The target is SpoIIID, a sporulation transcriptional regulator from Bacillota.

Target sequence: MNEVIWKRAIEIGEYIRDTHSTVREAARIFGVSKSTVHKDVTERLPKIRPQLAKLVREILDVNKAERHIRGGEATRRKYQKAT

Starting nanobody, numbered sequentially along its chain: EVQLVESGGGLVQPGGSLTLSCAASGFISSTAPMAWYRQAPGKKRELVAGIIGTTATKYMDSVKGRFTISRDNAKNSVYLQMNSLRAEDTAVYYCATAREPIPTRLFEEEKLDLWGQGTLVTVSS

All structures and binding outcomes here are computed predictions, with no measurements behind them.

## Round 1: binder Ile102

With threonine in place of Ile102, binding is expected to stay about level with the starting design, our first parent sequence. This CDR3 residue gives up a backbone hydrogen bond to the target's Tyr15 and now only grazes it, so that bond seems dispensable. The parent stays.

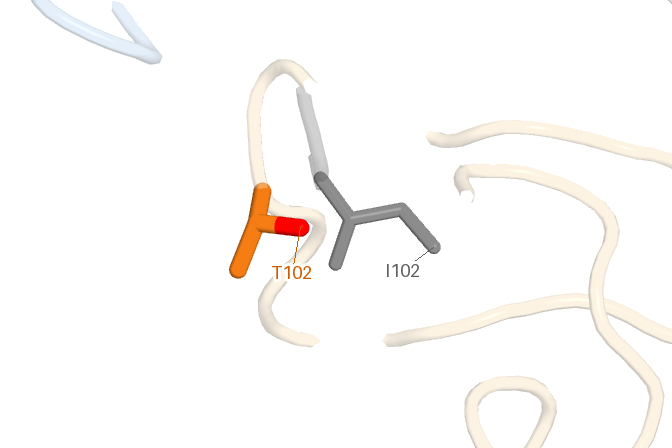
Threonine (orange) in place of Ile102 (gray), with no target residue (otherwise blue) near enough to draw. Dashes in these pictures mark polar contacts in a single prediction; the text counts only contacts that most of the models share.

## Round 2: binder Thr54

Incorporating aspartate in place of Thr54 is predicted to reduce affinity sharply. In CDR2, threonine hydrogen-bonds to the target's Glu11 through both backbone and side chain, while the variant cannot be placed reliably. A negative charge beside that glutamate probably repels it.

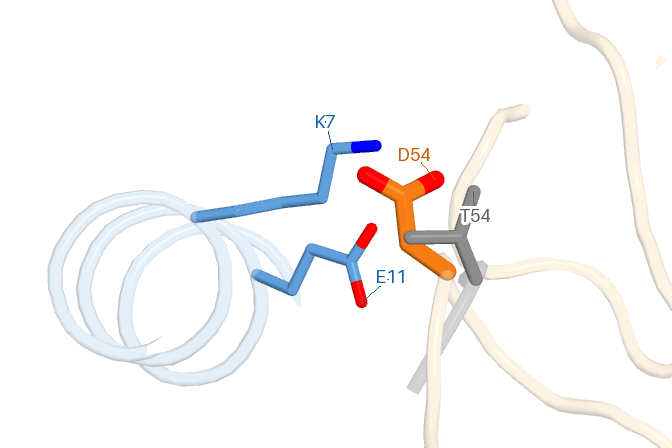
Aspartate in place of Thr54, overlaid on the parent's pose beside target Lys7 and Glu11.

## Round 3: binder Pro103

As far as predicted binding goes, valine in place of Pro103 is roughly neutral. Either residue rests against the target's Thr19, suggesting that this CDR3 contact does not need a ring. The binder's Ile52 also picks up target Ile29, without evident benefit, and the parent is unchanged.

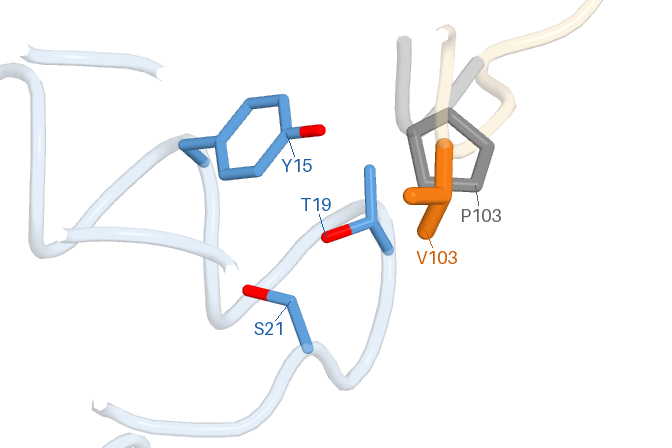
Valine in place of Pro103, near target Tyr15, Thr19 and Ser21.

## Round 4: binder Ala56

With leucine in place of Ala56, modelled engagement with the target fades dramatically. Alanine's methyl group in CDR2 nestles against the target's Ile29 and Phe30, whereas leucine leaves no convincing binding arrangement. Leucine suits such nonpolar neighbours chemically, so the trouble may be a lack of room.

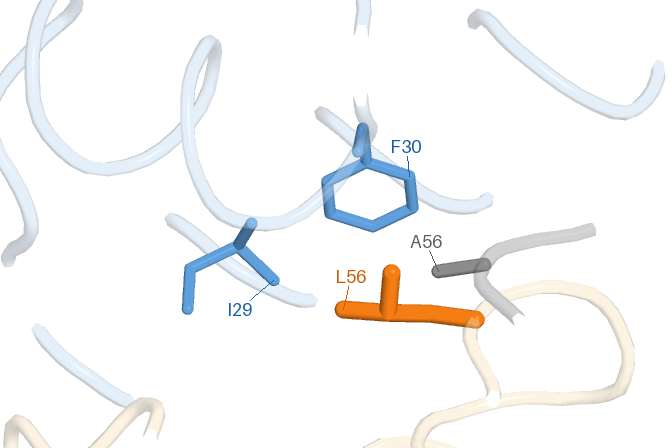
Leucine in place of Ala56, beside target Ile29 and Phe30.

## Round 5: binder Thr31

Valine in place of Thr31 makes a far poorer predicted binder than the parent sequence. This CDR1 threonine lies against the target's Glu14, Tyr15 and Asp18 and hydrogen-bonds to Asp18. The variant has no dependable pose. Valine is nearly the same shape but has a methyl where threonine has a hydroxyl, which points to the hydrogen bond as important.

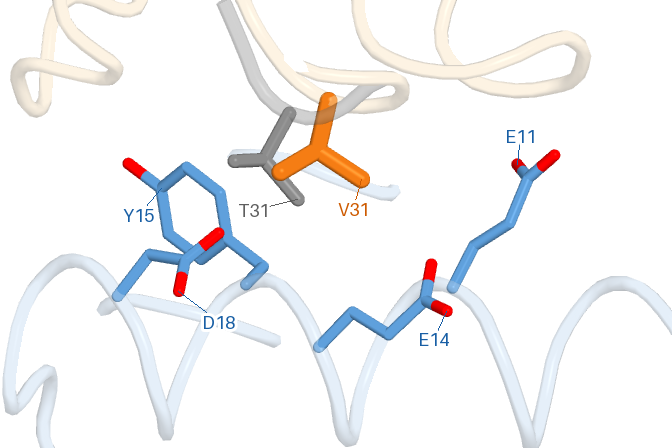
Valine in place of Thr31, overlaid on the parent's pose near target Glu14, Tyr15 and Asp18.

## Round 6: binder Leu106

What proline in place of Leu106 produces is tighter predicted binding. Leucine has no lasting contact with the target, but proline settles against the target's Ile29. Its ring offers a nonpolar surface and restricts the backbone, so it may both add packing and steady CDR3. This variant becomes the parent sequence.

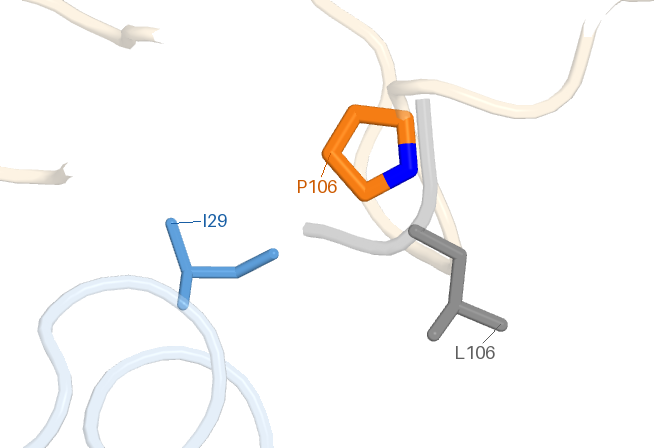
Proline in place of Leu106 beside target Ile29, with the old binder overlaid on the new pose.

## Round 7: binder Thr31

Once valine in place of Thr31 is tried on the new parent, binding is expected to decrease steeply. This time the contacts can be compared. Valine still touches the target's Glu14, Tyr15 and Asp18, and the binder's Ile52 gains target Ile29, but the hydrogen bond to Asp18 is gone. That strengthens the case that the aspartate needs a donor opposite it.

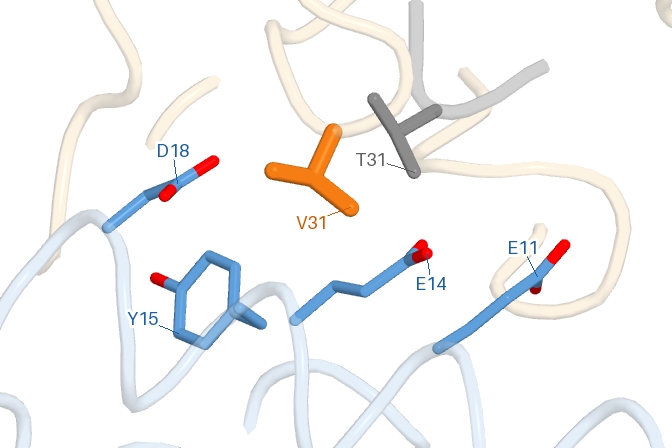
Valine in place of Thr31, near target Glu11, Glu14, Tyr15 and Asp18.

## Round 8: binder Pro103

Incorporating glutamine in place of Pro103 hardly alters predicted affinity. In the current parent, proline's backbone hydrogen-bonds to the target's Tyr15. Glutamine keeps that bond, adds others to the target backbone at Thr19 and His20, and touches Ser21. These gains may only repay the cost of ordering a flexible side chain and displacing water. Proline stays.

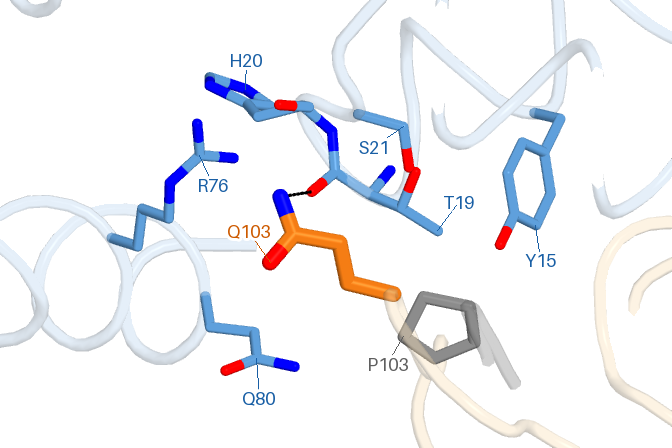
Glutamine in place of Pro103, near target Tyr15, Thr19, His20 and Ser21.

## Round 9: binder Gly53

For modelled binding, tyrosine in place of Gly53 is detrimental. Glycine only brushes the target's Glu11, while tyrosine contacts Glu11, Glu14, Tyr15 and Phe30 and hydrogen-bonds to the Tyr15 backbone.

However, the binder shifts. Its Thr55 reaches target Arg8, but its Thr31 loses both the packing against Glu14 and Tyr15 and the bond to Asp18. The new ring apparently displaces more valuable contacts than it adds.

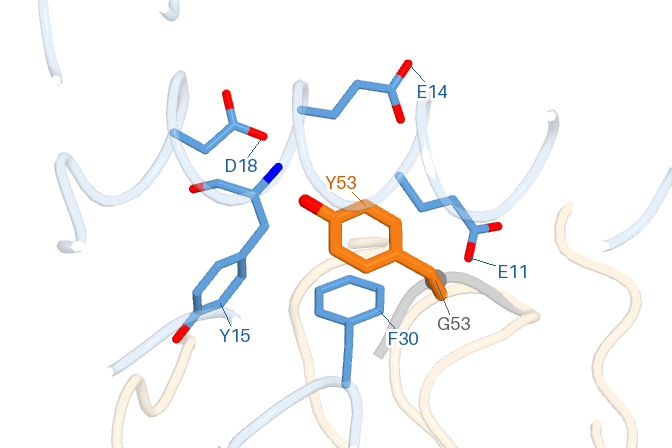
Tyrosine in place of Gly53, near target Glu11, Glu14, Tyr15, Asp18 and Phe30.

## Round 10: binder Pro103

With asparagine in place of Pro103, predicted engagement remains about steady. The backbone hydrogen bond to the target's Tyr15 gives way to a bond with the backbone of Thr19, and the binder's Thr104 leaves target Glu25. The position again looks tolerant, and the parent stands.

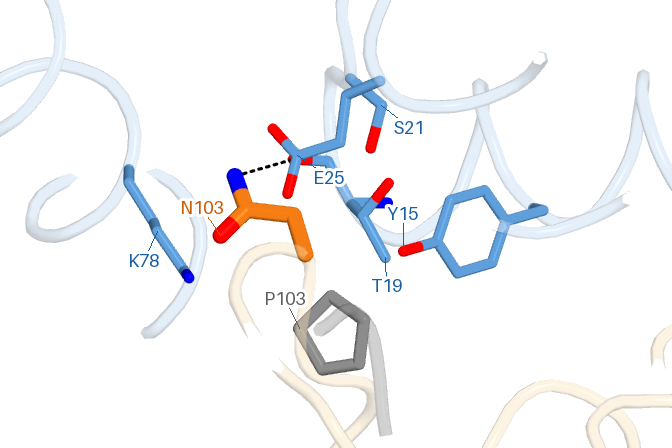
Asparagine in place of Pro103, near target Tyr15, Thr19, Ser21 and Glu25.

## Round 11: binder Thr31

Asparagine in place of Thr31 gives a poorer predicted binder than the parent sequence. It keeps the hydrogen bond to the target's Asp18, still touches Glu14 and adds a bond to that residue's backbone. Packing against Tyr15 and Asp18 disappears, as does binder Thr104's contact with target Glu25. A donor alone seems insufficient at this position.

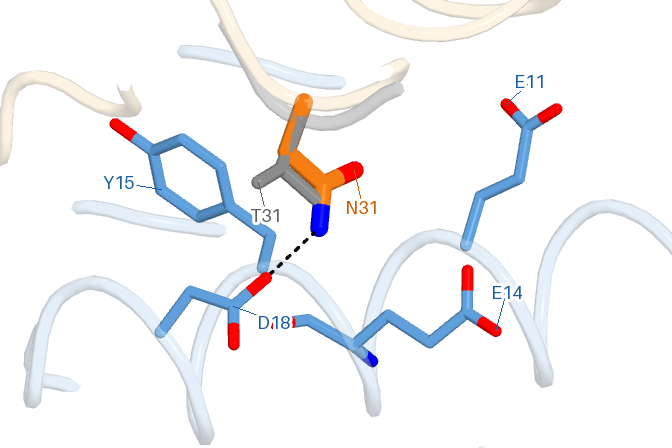
Asparagine in place of Thr31, near target Glu14, Tyr15 and Asp18.

## Round 12: binder Thr55

Alanine in place of Thr55 produces weaker computed binding. The backbone hydrogen bond to the target's Glu11 survives, but the side chain's bond and packing there are lost. Elsewhere, binder Thr31 and Thr104 lose target Tyr15 and Glu25, respectively. Alanine removes both a hydroxyl and bulk, so this mutation cannot tell us which matters.

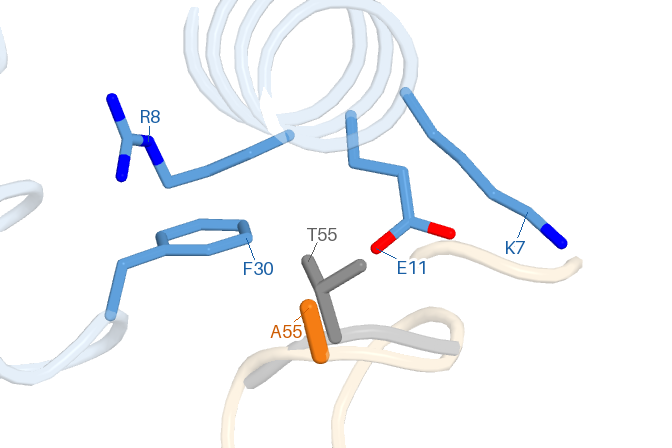
Alanine in place of Thr55, near target Lys7, Arg8, Glu11 and Phe30.

## Round 13: binder Thr55

With isoleucine in place of Thr55, binding is expected to increase over the parent sequence. Like alanine, isoleucine keeps only the backbone hydrogen bond to the target's Glu11, and binder Thr104 again loses target Glu25. But this side chain presses against the target's Arg8, Glu11 and Phe30.

Together, the two mutations suggest that bulk matters more than the hydroxyl. Even charged residues have hydrocarbon stems, and beside a phenylalanine ring these can make a good surface for isoleucine. The mutation is carried forward.

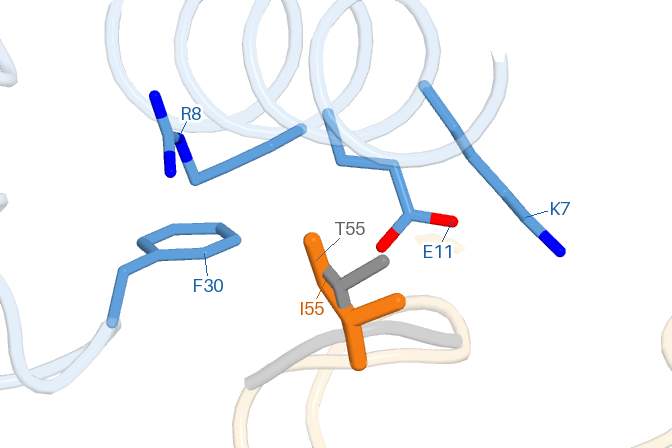
Isoleucine in place of Thr55, near target Lys7, Arg8, Glu11 and Phe30.

## Round 14: binder Ala56

Incorporating serine in place of Ala56 is predicted to reduce affinity. Serine retains contact with the target's Ile29 and Phe30 and adds a hydrogen bond to the Ile29 backbone. Moving a hydroxyl from water into this oily spot probably costs more than the bond returns.

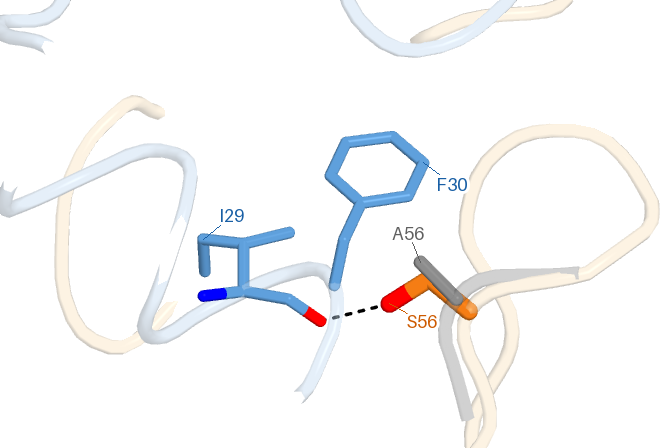
Serine in place of Ala56, beside target Ile29 and Phe30.

## Round 15: binder Gly53

As far as predicted binding goes, threonine in place of Gly53 is highly detrimental. Where glycine hardly meets the target's Glu11, threonine both touches it and hydrogen-bonds to it. The contacts do not explain the loss. Perhaps CDR2 needs a backbone shape that glycine adopts most easily.

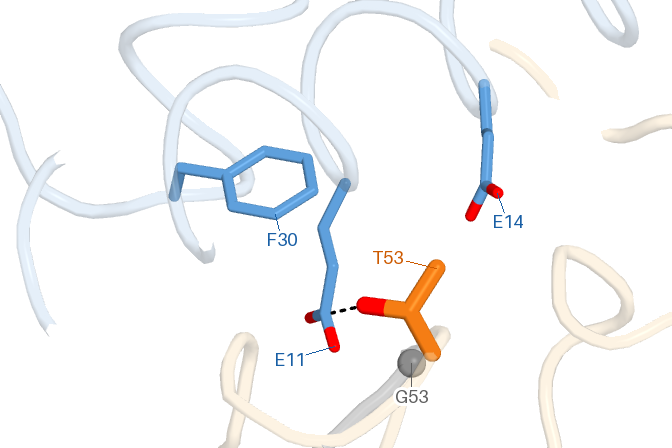
Threonine in place of Gly53, near target Glu11, Glu14 and Phe30.

## Round 16: binder Thr54

With histidine in place of Thr54, engagement is expected to fade. In this parent, threonine hydrogen-bonds to the target's Lys7 as well as Glu11. Histidine preserves the Glu11 bonds but merely leans on Lys7, while binder Thr104 regains target Glu25. A compact hydroxyl may fit between these charges better than a ring.

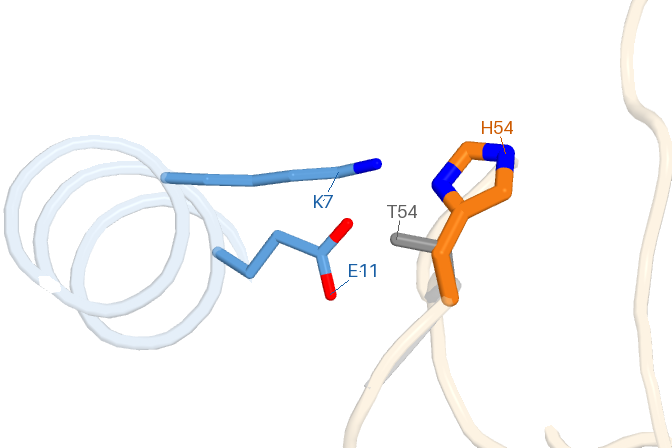
Histidine in place of Thr54, beside target Lys7 and Glu11.

## Round 17: binder Thr31

Tryptophan in place of Thr31 makes a better predicted binder than the parent sequence. It keeps threonine's contacts with the target's Glu14, Tyr15 and Asp18, including the hydrogen bond to Asp18, and extends to Glu11 and Thr19. The indole ring carries an NH group on a broad face, plausibly supplying both the donor that valine lacks and the packing that asparagine loses.

Neighbouring contacts rearrange. Binder Ile52 trades target Tyr15 for Ile29, binder Pro101 trades Asp18 for Thr19, and binder Ile55 gains Lys7. The binder's Pro103 loses its backbone bond to Tyr15. This variant becomes the parent sequence.

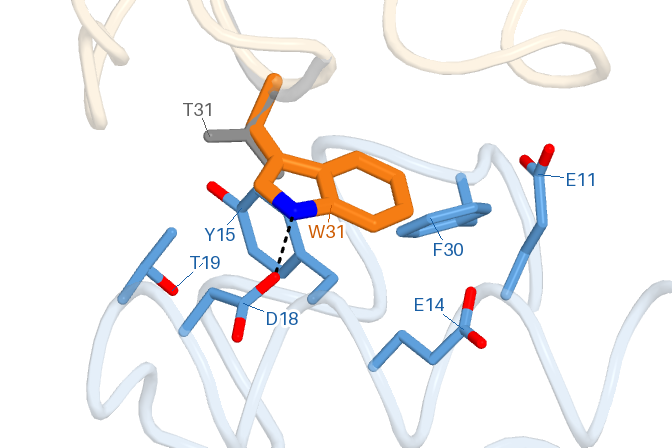
Tryptophan in place of Thr31 near target Glu11, Glu14, Tyr15, Asp18 and Thr19, with the old binder overlaid on the new pose.

## Round 18: binder Gly53

What serine in place of Gly53 produces is much weaker predicted binding. Glycine still just skims the target's Glu11, yet with serine no trustworthy pose emerges. Since even this small side chain is so costly, backbone geometry may matter here as well as space.

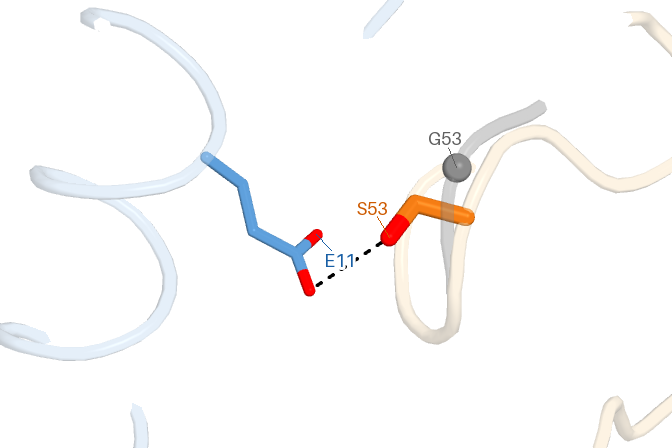
Serine in place of Gly53, beside target Glu11.

## Round 19: binder Glu100

With threonine in place of Glu100, binding is expected to stay roughly level with the parent sequence. Neither residue makes a consistent contact with the target, which probably explains why removing this CDR3 charge matters little. The mutation is not kept.

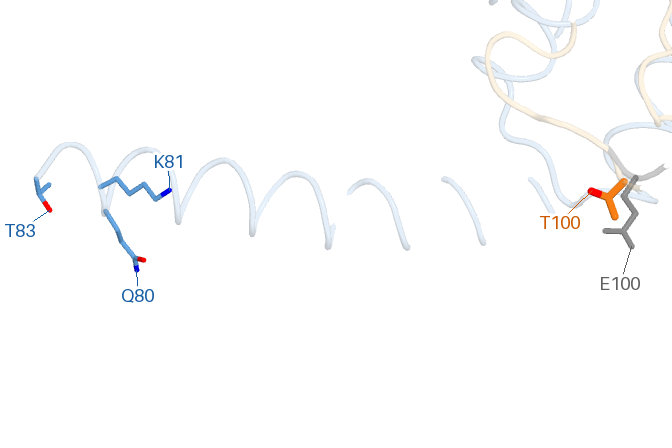
Threonine in place of Glu100, with target Gln80, Lys81 and Thr83.

## What SpoIIID wants from a binder

The best design is the round 17 variant, combining proline in place of Leu106, isoleucine in place of Thr55 and tryptophan in place of Thr31. It is predicted to bind far better than the start, with a confidently modelled interface on the target's helices.

Final sequence: EVQLVESGGGLVQPGGSLTLSCAASGFISSWAPMAWYRQAPGKKRELVAGIIGTIATKYMDSVKGRFTISRDNAKNSVYLQMNSLRAEDTAVYYCATAREPIPTRPFEEEKLDLWGQGTLVTVSS

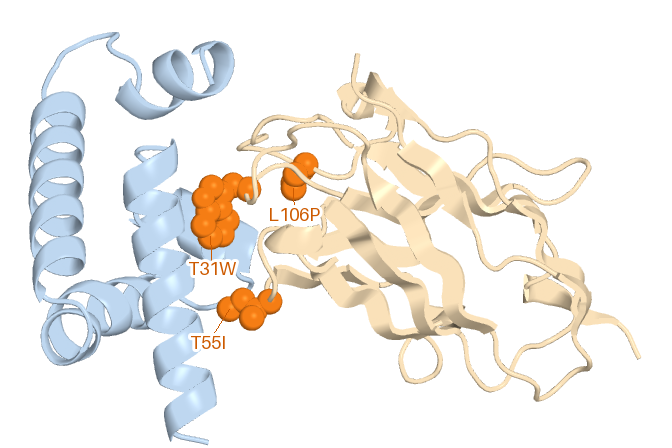
The final complex, with the target pale blue, the binder pale orange and the mutated side chains as orange spheres.

The predictions favor an interface carried by binder position 31 and the CDR2 stretch from 53 to 56. Position 31 does best with tryptophan, which covers the target helix from Glu11 to Thr19 while hydrogen-bonding to Asp18. Binder positions 54 and 55 hold target Glu11 through their backbones, with a small hydroxyl side chain preferred at 54 and a larger hydrophobic one at 55. Against the target's Ile29 and Phe30, the favored residue is the small, nonpolar Ala56, with binder Ile52 and Pro106 also meeting Ile29.

In the binder, the predictions argue against replacing Gly53, putting a negative charge or a histidine ring at 54, trimming 55, adding bulk or polarity at 56, or giving up either the donor or the packing at 31. The mutations tried at 100, 102 and 103 make little difference. Extra hydrogen bonds alone bring no predicted gain, while each favored mutation adds packing, with the hold on target Glu11 and Asp18 preserved.